A lone tyrosine sits among the methionines and glutamines of a largely helical site on a DUF5339 domain-containing protein from Enterobacterales. This protein was the target for a 114-residue nanobody (VHH). All structures and outcomes here came from computation, and real binding may differ.

Target sequence: MKKLILACSLLAMSSSVFAGEMTDTCKKYVEEVDALIAKASETNDAAKQQMEALKTQMEQAKQQISAMPTEQQDPACKQGLDMMAQMKTSMGIK

Starting nanobody: QVQLVESGGGLVQAEGSLRLSCLVSGDTLGFLDIGWYRQAPGKQREFVARIFVFVFKDYADSVRGRFTISKDNSKKTLYLQMGSLQPEDTAVYYCRLRLGRDYWGQGTQVTVSS

Modelled complex:
């Protein structure tokens, strides 16, 4: 393990350098979720508590996204964007 | 009103497979947090799998690699594909939707014989 890390450090970062960057599709997904959280956070105490739970879920999702190879990110986040559009329609949010 | 109806349970031999379905009716706000729980005789209800933040998945360690959760939004249906079933998977399986509060289905019995 440590020896492999040293070799990767000499060439670049470790072989796990893969994940730190989101594709443009996943950046849009995160932005859409963050915008929803911002819109709903200032309504009442119950909505605020629900948005705090969503923030926690979003941090878990960001970690999953960052651990994915970039070619796997876009299908996952495109599904997330499609679901966000459906939810906005159901909630009456433009 | 939100209603959850599970189906697909039954009797299956060890190493077999089943697919559970949960039909969601009513206004669901796009399935923000939906998943499966199970309760074996004499035990507490336990988490099995969920989809959260629309698309991301969590599994209990005891089912990871054997069970796959998925959904079809056009059919308003959540699925649990269960493979490599063992007698320890015997339980009533419940669909749960979190939407401001928890909604639960009636449950479907899965029995795995040795």
């Amino acid at each position: 393990m440590k020896k492999l890390i040293l070799a990767c450090s000499l060439l670049a970062m470790s072989s796990s350098v893969f994940a730190g960057e989101m594709t443009d599709t996943c950046k849009k997904y995160v932005e859409e979720v963050d915008a929803l959280i911002a819109k709903a956070s200032e309504t009442n105490d119950a909505a605020k508590q629900q948005m705090e739970a969503l923030k926690t879920q979003m941090e878990q999702a960001k970690q999953q996204i960052s651990a994915m190879p970039t070619e796997q990110q876009d299908p996952a986040c495109k599904q997330g964007l499609d679901m966000m559009a459906q939810m906005k329609t159901s909630m009456g949010i433009k | 009103q939100v209603q959850l109806v599970e189906s697909g349970g039954g009797l299956v031999q060890a190493e077999g497979s089943l697919r559970l379905s949960c039909l969601v009716s009513g206004d669901t706000l796009g399935f923000l947090d939906i998943g499966w729980y199970r309760q074996a005789p004499g035990k507490q209800r336990e988490f099995v799998a969920r989809i959260f933040v629309f698309v991301f998945k969590d599994y209990a360690d005891s089912v990871r690699g054997r069970f796959t959760i998925s959904k079809d939004n056009s059919k308003k249906t959540l699925y649990l594909q269960m493979g490599s079933l063992q007698p320890e998977d015997t339980a009533v399986y419940y669909c749960r939707l979190r939407l401001g509060r928890d909604y639960w289905g009636q449950g479907t019995q899965v029995t795995v014989s040795s």

Numbering runs sequentially along each chain, without an antibody scheme. Substituted residues always belong to the binder, and the residues they touch to the target.

At the start, the binder's CDR2 loop made most of the contacts. Its Val53 and Phe56 lay against the target's Tyr29, its Phe54 met the target's Met83, Met84 and Met87, and its Arg50 hydrogen-bonded to the target's Gln60. Each mutant was built from the best design so far and compared with it.

## Mutant 1: position 58

Leucine went in place of Asp58, a CDR2 residue that grazed Gln64. The mutant ranked worse and was set aside. It could not be placed confidently on the target, and so faint an original contact does not explain why.

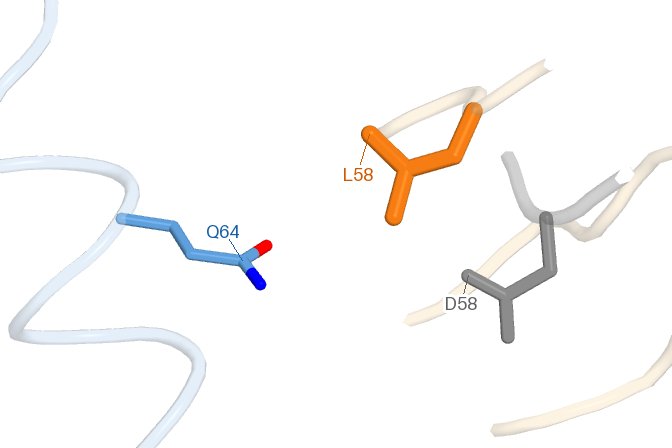
Leucine in place of Asp58 near Gln64, with the old side chain gray, the new one orange and target residues blue. Throughout, dashed lines are the polar contacts of just the one model drawn; some don't hold up in repeat predictions, and the text doesn't count them.

## Mutant 2: positions 30, 56 and 100

Phenylalanine replaced Gly30 in CDR1, tyrosine replaced Phe56, and arginine replaced Gly100 in CDR3. Gly30 had no steady partner, Phe56 rested on Tyr29, Ala61, Gln64 and Ile65, and Gly100 brushed Gln50. The predicted effect was negative. No reliable pose emerged, and the blame could not be divided among the substitutions.

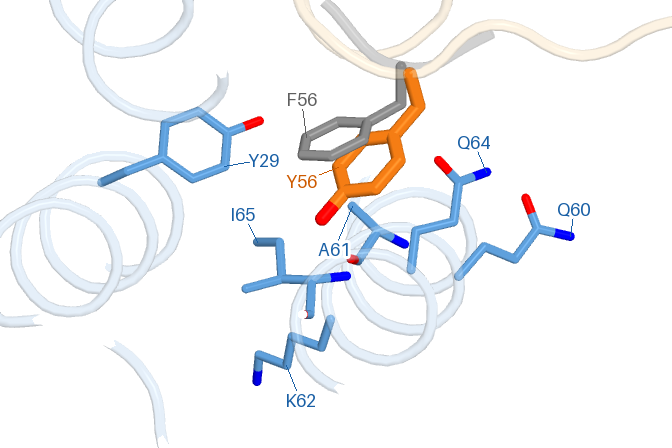
Tyrosine in place of Phe56, laid onto the earlier pose, near Tyr29, Ala61, Gln64 and Ile65.

## Mutant 3: position 31

Tyrosine took the place of Phe31, a CDR1 residue without a lasting target contact. The ranking was essentially unchanged, and phenylalanine stayed. The tyrosine found no partner either, so its hydroxyl probably had little to offer.

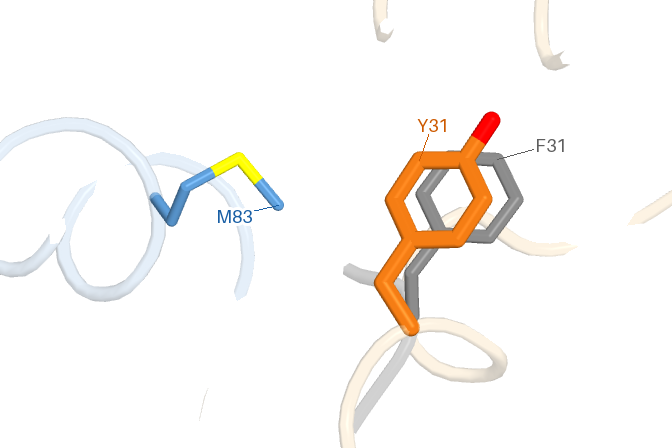
Tyrosine in place of Phe31, with the target's Met83.

## Mutant 4: position 29

This mutant had isoleucine in place of Leu29, which lightly touched Met87 and Met91 from CDR1. It was predicted to bind about as well and was not kept. Isoleucine settled against Met87, suggesting that either greasy isomer could serve there.

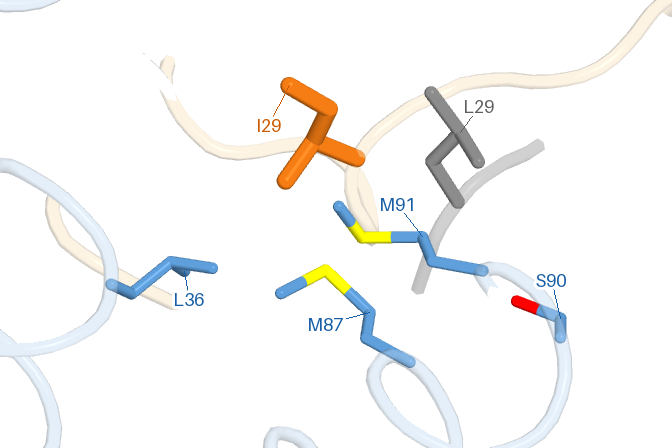
Isoleucine in place of Leu29, near Met87 and Met91.

## Mutant 5: positions 55 and 56

Glutamate replaced Val55, which lay on Gln79 and Gly80, and leucine replaced Phe56, the ring beside Tyr29 and Ile65. Binding was predicted to be weaker. The pose was uncertain, and either the added charge or the missing ring could have been responsible.

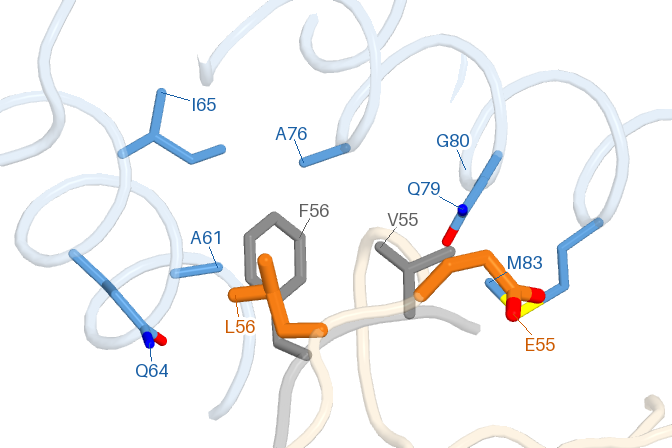
Glutamate in place of Val55 and leucine in place of Phe56, near Ala61, Ile65, Gln79 and Gly80.

## Mutant 6: position 27

Arginine went in place of Asp27, a CDR1 residue with no consistent partner. The mutant ranked about the same and was not carried forward. Arginine only skimmed Gln50, and despite some reshuffled packing elsewhere, the charge at this position appeared to matter little.

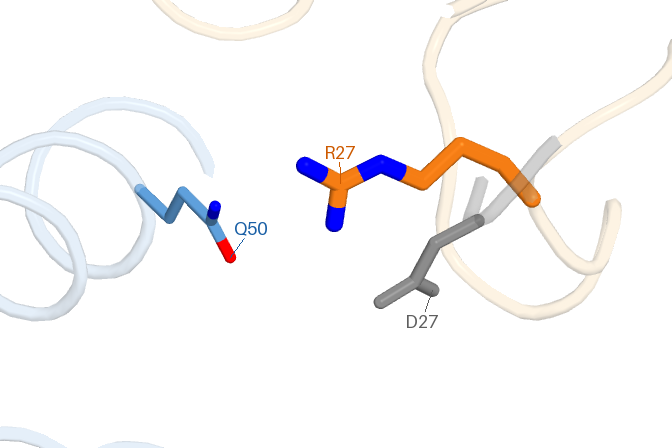
Arginine in place of Asp27 near Gln50, with the old binder laid onto the new pose.

## Mutant 7: position 56

Serine alone replaced Phe56, whose ring contacted Tyr29, Ala61, Gln64 and Ile65. The mutant was predicted to bind worse, and the starting design remained the best so far. No dependable pose was found, plausibly because a small polar side chain could not cover this mostly nonpolar patch.

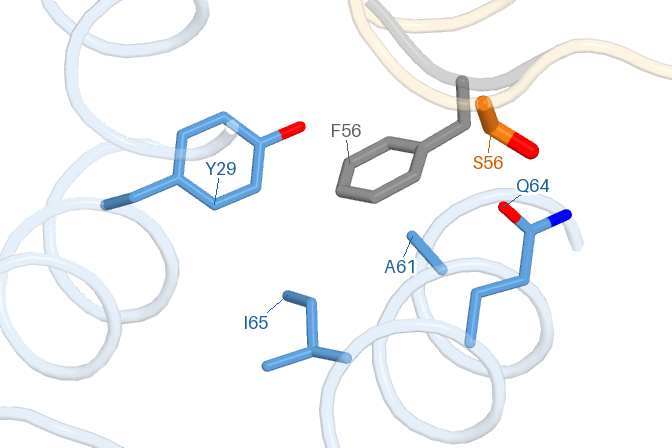
Serine in place of Phe56, laid onto the earlier pose, near Tyr29, Ala61, Gln64 and Ile65.

## Mutant 8: positions 32, 53 and 100

Phenylalanine replaced both Leu32, which rested on Met87, and Gly100, which brushed Gln50. Methionine replaced Val53, which lay against Tyr29, Leu54, Gln57 and Met58 and made backbone hydrogen bonds to Tyr29 and Gln57. This mutant ranked far better and became the best design so far.

Met53 kept the bond to Tyr29 and packed against Tyr29, Val33, Met58 and Ala61. Phe32 met Val33 and Leu54, while Phe100 formed a backbone hydrogen bond with Gln50. Larger nonpolar side chains probably filled the space between the target's helices more fully, though no single substitution could be credited.

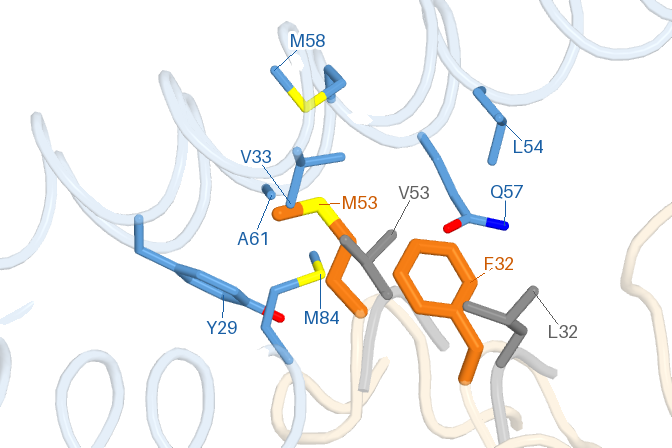
Methionine in place of Val53 and phenylalanine in place of Leu32, near Tyr29, Val33, Leu54 and Met58.

## Mutant 9: positions 33, 53 and 55

Glutamine went in place of Asp33, a CDR1 residue hydrogen-bonded to Gln57. Threonine replaced Met53 beside Tyr29, and tryptophan replaced Val55 on Gln79. The predicted effect was strongly negative. The pose became unreliable, perhaps through lost packing at 53, crowding at 55 or altered bonding at 33.

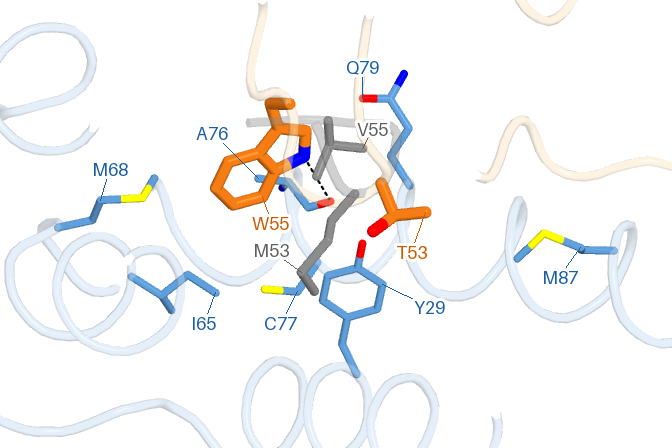
Tryptophan in place of Val55 and threonine in place of Met53, with Tyr29, Ala76 and Gln79.

## Mutant 10: positions 56 and 100

Tryptophan replaced Phe56, then lying on Ala61, Gln64 and Ile65, and histidine replaced Phe100, whose backbone bonded to Gln50. The mutant was predicted to bind much more weakly. Tryptophan reached Tyr29, Ile65, Met68, Ala76 and Cys77, but histidine made only glancing contacts, and the binder's Lys57 lost its backbone bond to Gln64. The bigger ring may have displaced CDR2, or histidine may have been too polar.

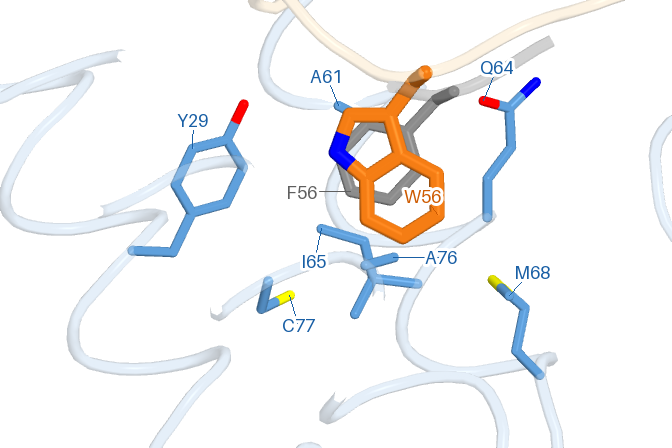
Tryptophan in place of Phe56, near Tyr29, Ile65, Met68, Ala76 and Cys77.

## Mutant 11: position 33

Glutamate took the place of Asp33, which both hydrogen-bonded to Gln57 and lay against it. The predicted effect was neutral, so aspartate stayed. The longer acid preserved the bond, which may explain the tolerance, although the binder's Leu29 left Met87 and Met91.

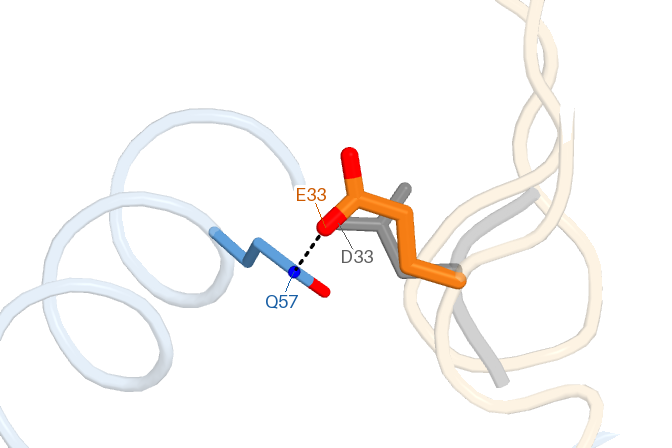
Glutamate in place of Asp33, beside Gln57.

## Mutant 12: positions 55 and 100

Asparagine replaced Val55 on Gln79, and histidine replaced Phe100 at Gln50. The mutant ranked far worse. Asparagine gained a hydrogen bond to Gln79 and histidine leaned on Gln49, but the pose shifted and the binder's Asp33 lost its bond to Gln57. The new polar contact apparently could not make up for what the pair disturbed.

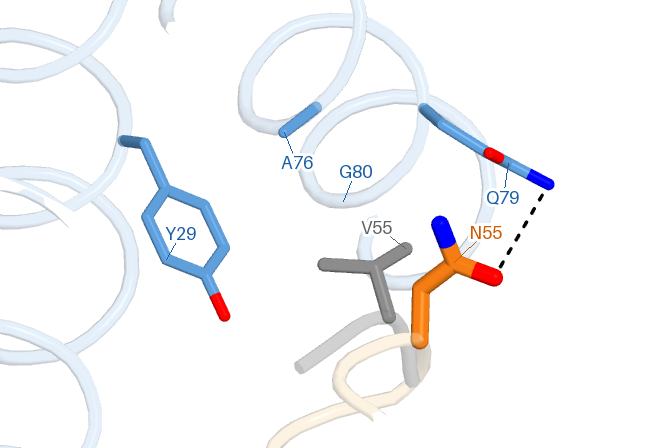
Asparagine in place of Val55, near Ala76, Gln79 and Gly80.

## Mutant 13: position 99

Asparagine went in place of Leu99, a CDR3 residue in only slight contact with Gln50. The mutant was predicted to bind better and became the best design so far. Asparagine itself had no steady partner. Elsewhere, the binder's Thr28 gained a backbone hydrogen bond to Ser90, its Phe100 reached Leu36, and its Phe52 moved from Gln57 and Gln60 to Gln64. The benefit was probably indirect, through the way the loops sat.

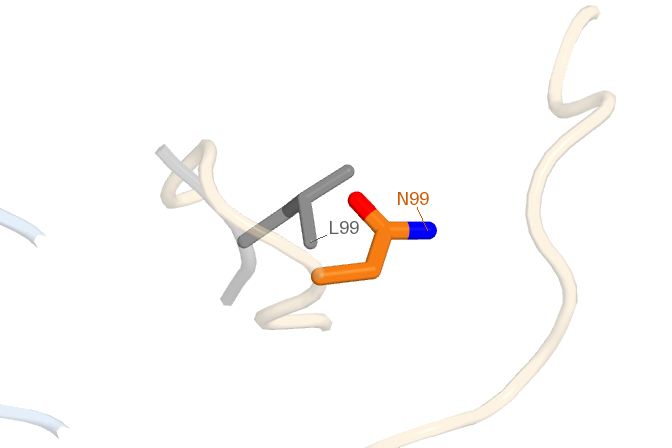
Asparagine in place of Leu99, with no target residue close enough to be drawn.

## Mutant 14: positions 33 and 54

Glutamate replaced Asp33, by now only grazing Gln57, and glycine replaced Phe54, which lay across Met83, Met84 and Met87. Predicted binding was far weaker. The nanobody took a different pose in which both new residues hardly met the target. Flexible methionines mold well around aromatic rings, so losing the ring was a likely, though not isolated, cause.

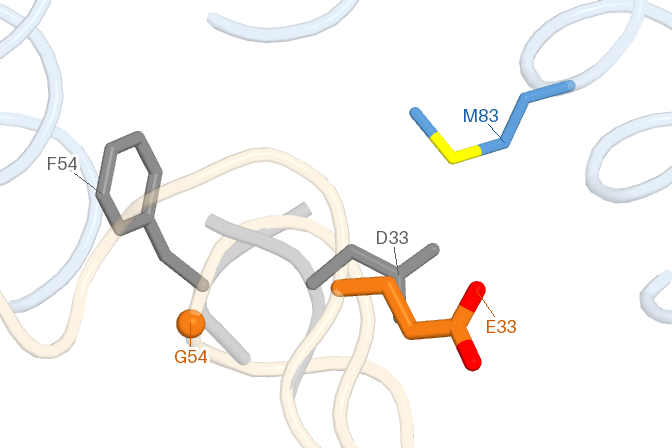
Glycine in place of Phe54 and glutamate in place of Asp33, with Met83 and the old binder laid onto the new pose.

## Mutant 15: positions 54, 58 and 102

Threonine replaced Phe54 on the methionine cluster, tyrosine replaced Asp58 near Gln64, and leucine replaced Asp102, which skimmed Gln50 from CDR3. The mutant ranked much worse. Tyrosine packed on Gln60 and Gln64 and hydrogen-bonded to the latter, but threonine and leucine made only faint contacts. Uncovering the methionines again seemed the likeliest cost.

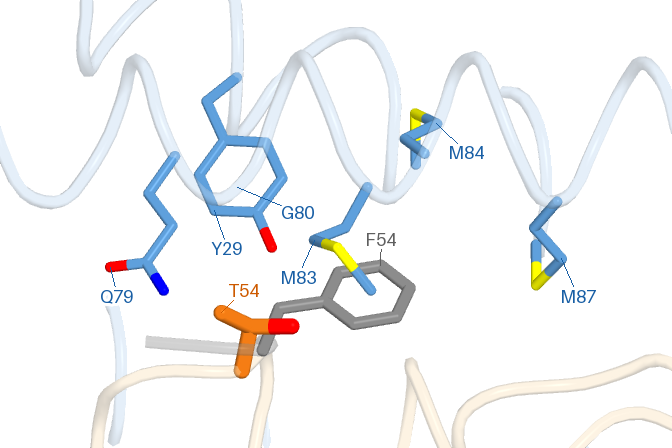
Threonine in place of Phe54, near Met83, Met84 and Met87.

## Mutant 16: position 33

Glutamate alone went in place of Asp33, lightly touching Gln57, this time with Asn99 present in the binder. The predicted effect was negative. Glutamate bonded to Gln57, but the binder's Thr28, Leu29 and Phe32 lost their contacts with Ser90, Met87 and Val33, respectively. The extra length, tolerated earlier, may have pushed CDR1 out of its new seat.

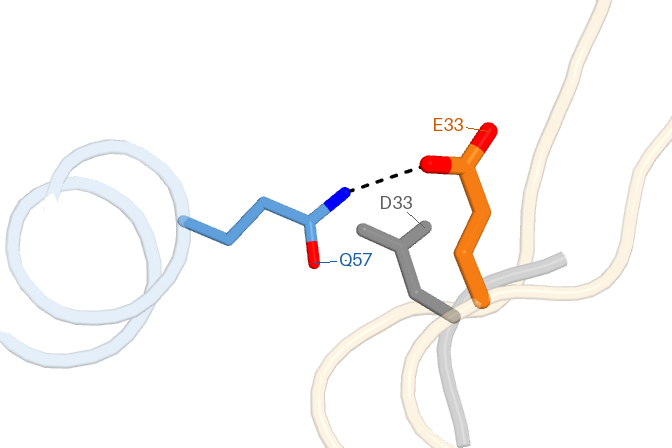
Glutamate in place of Asp33, next to Gln57.

## Mutant 17: positions 32 and 100

Leucine replaced both Phe32, which rested on Val33, and Phe100, which spanned Leu36, Ala40, Met51, Met87 and Met91. The mutant was predicted to bind more tightly and became the best design so far. Leu32 met Leu54 and Met87, Leu100 lay on Met87 and Met91, and the binder's Phe52 returned to Gln57 and Gln60. The smaller pair may have let the whole interface seat better.

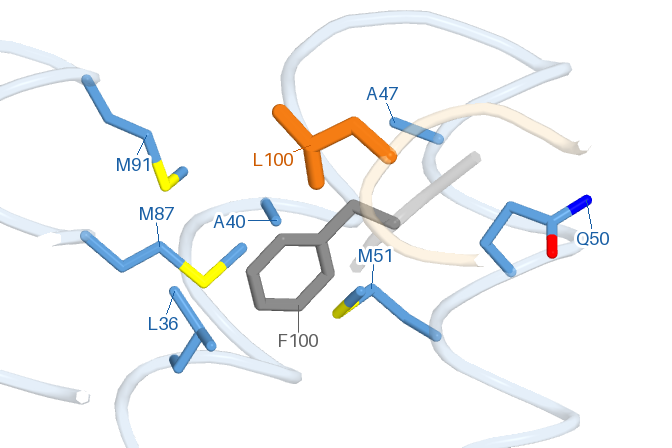
Leucine in place of Phe100, near Leu36, Ala40, Met51, Met87 and Met91.

## Mutant 18: positions 33 and 100

Glutamate replaced Asp33, bonded to Gln57, and phenylalanine replaced Leu100, which lay on Met87 and Met91. This combination ranked far worse. Glutamate kept the bond and phenylalanine touched Ala40, Ala47 and Met91, but the binder's Thr28 and Leu29 came away from Ser90 and Met87. Either larger side chain could have unseated CDR1.

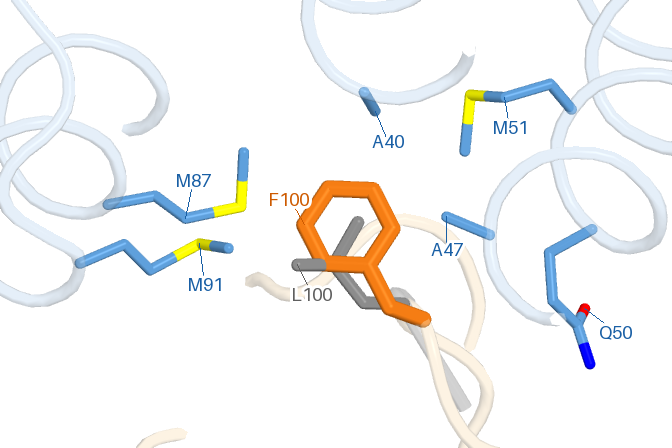
Phenylalanine in place of Leu100, near Ala40, Ala47, Met87 and Met91.

## Mutant 19: position 55

Leucine went in place of Val55, which sat against Gln79. The mutant was predicted to bind far worse. Leucine met Ala76 instead, and the binder's Leu29 lost Met87. Like the earlier replacements here, it extended farther than valine, suggesting that the position had little spare room.

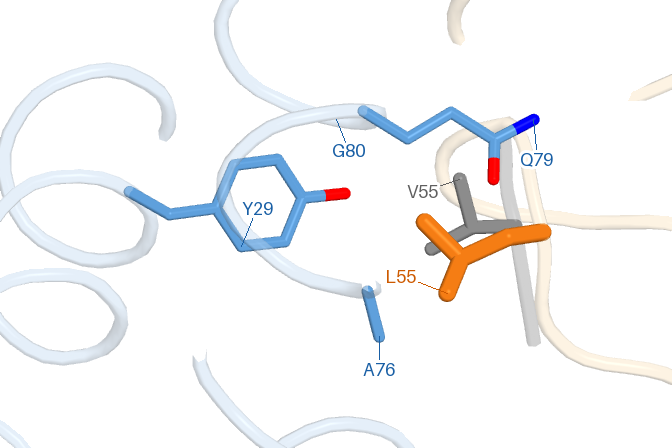
Leucine in place of Val55, near Ala76, Gln79 and Gly80.

## What the target favored

Mutant 17 was the best design overall, ranking far better than the start with a confidently predicted interface. It carried methionine in place of Val53, asparagine in place of Leu99 and leucine in place of Gly100, while position 32 had returned to leucine.

Final sequence: QVQLVESGGGLVQAEGSLRLSCLVSGDTLGFLDIGWYRQAPGKQREFVARIFMFVFKDYADSVRGRFTISKDNSKKTLYLQMGSLQPEDTAVYYCRLRNLRDYWGQGTQVTVSS

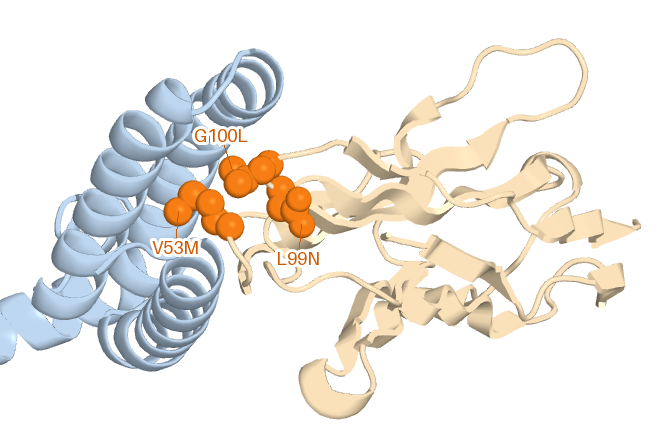
The final complex, with the target pale blue, the binder pale orange and side chains that differ from the start as orange spheres.

The predictions favored a nonpolar CDR2 core: flexible Met53 against the target's Tyr29, Val33 and Met58, aromatic Phe54 on its methionine cluster, compact Val55 on its Gln79, and Phe56 by its Tyr29 and Ile65. Binder leucines at 29, 32 and 100 gathered around the target's Met87.

Polar partners completed the modelled fit. The binder's Asp33, Arg50 and Arg98 hydrogen-bonded to the target's Gln57, Gln60 and Gln50, respectively, and backbone bonds linked the binder's Thr28 and Lys57 to the target's Ser90 and Gln64. Asparagine was preferred to leucine at binder position 99, even without a steady contact.

The predictions argued against enlarging Val55, shrinking Phe56 to serine, putting leucine at 58, or lengthening Asp33 once Asn99 was present. Removing the ring at 54 and placing histidine at 100 also looked unfavorable, though both were seen only alongside other substitutions. A new hydrogen bond or a larger side chain was no reliable gain when the surrounding packing was lost.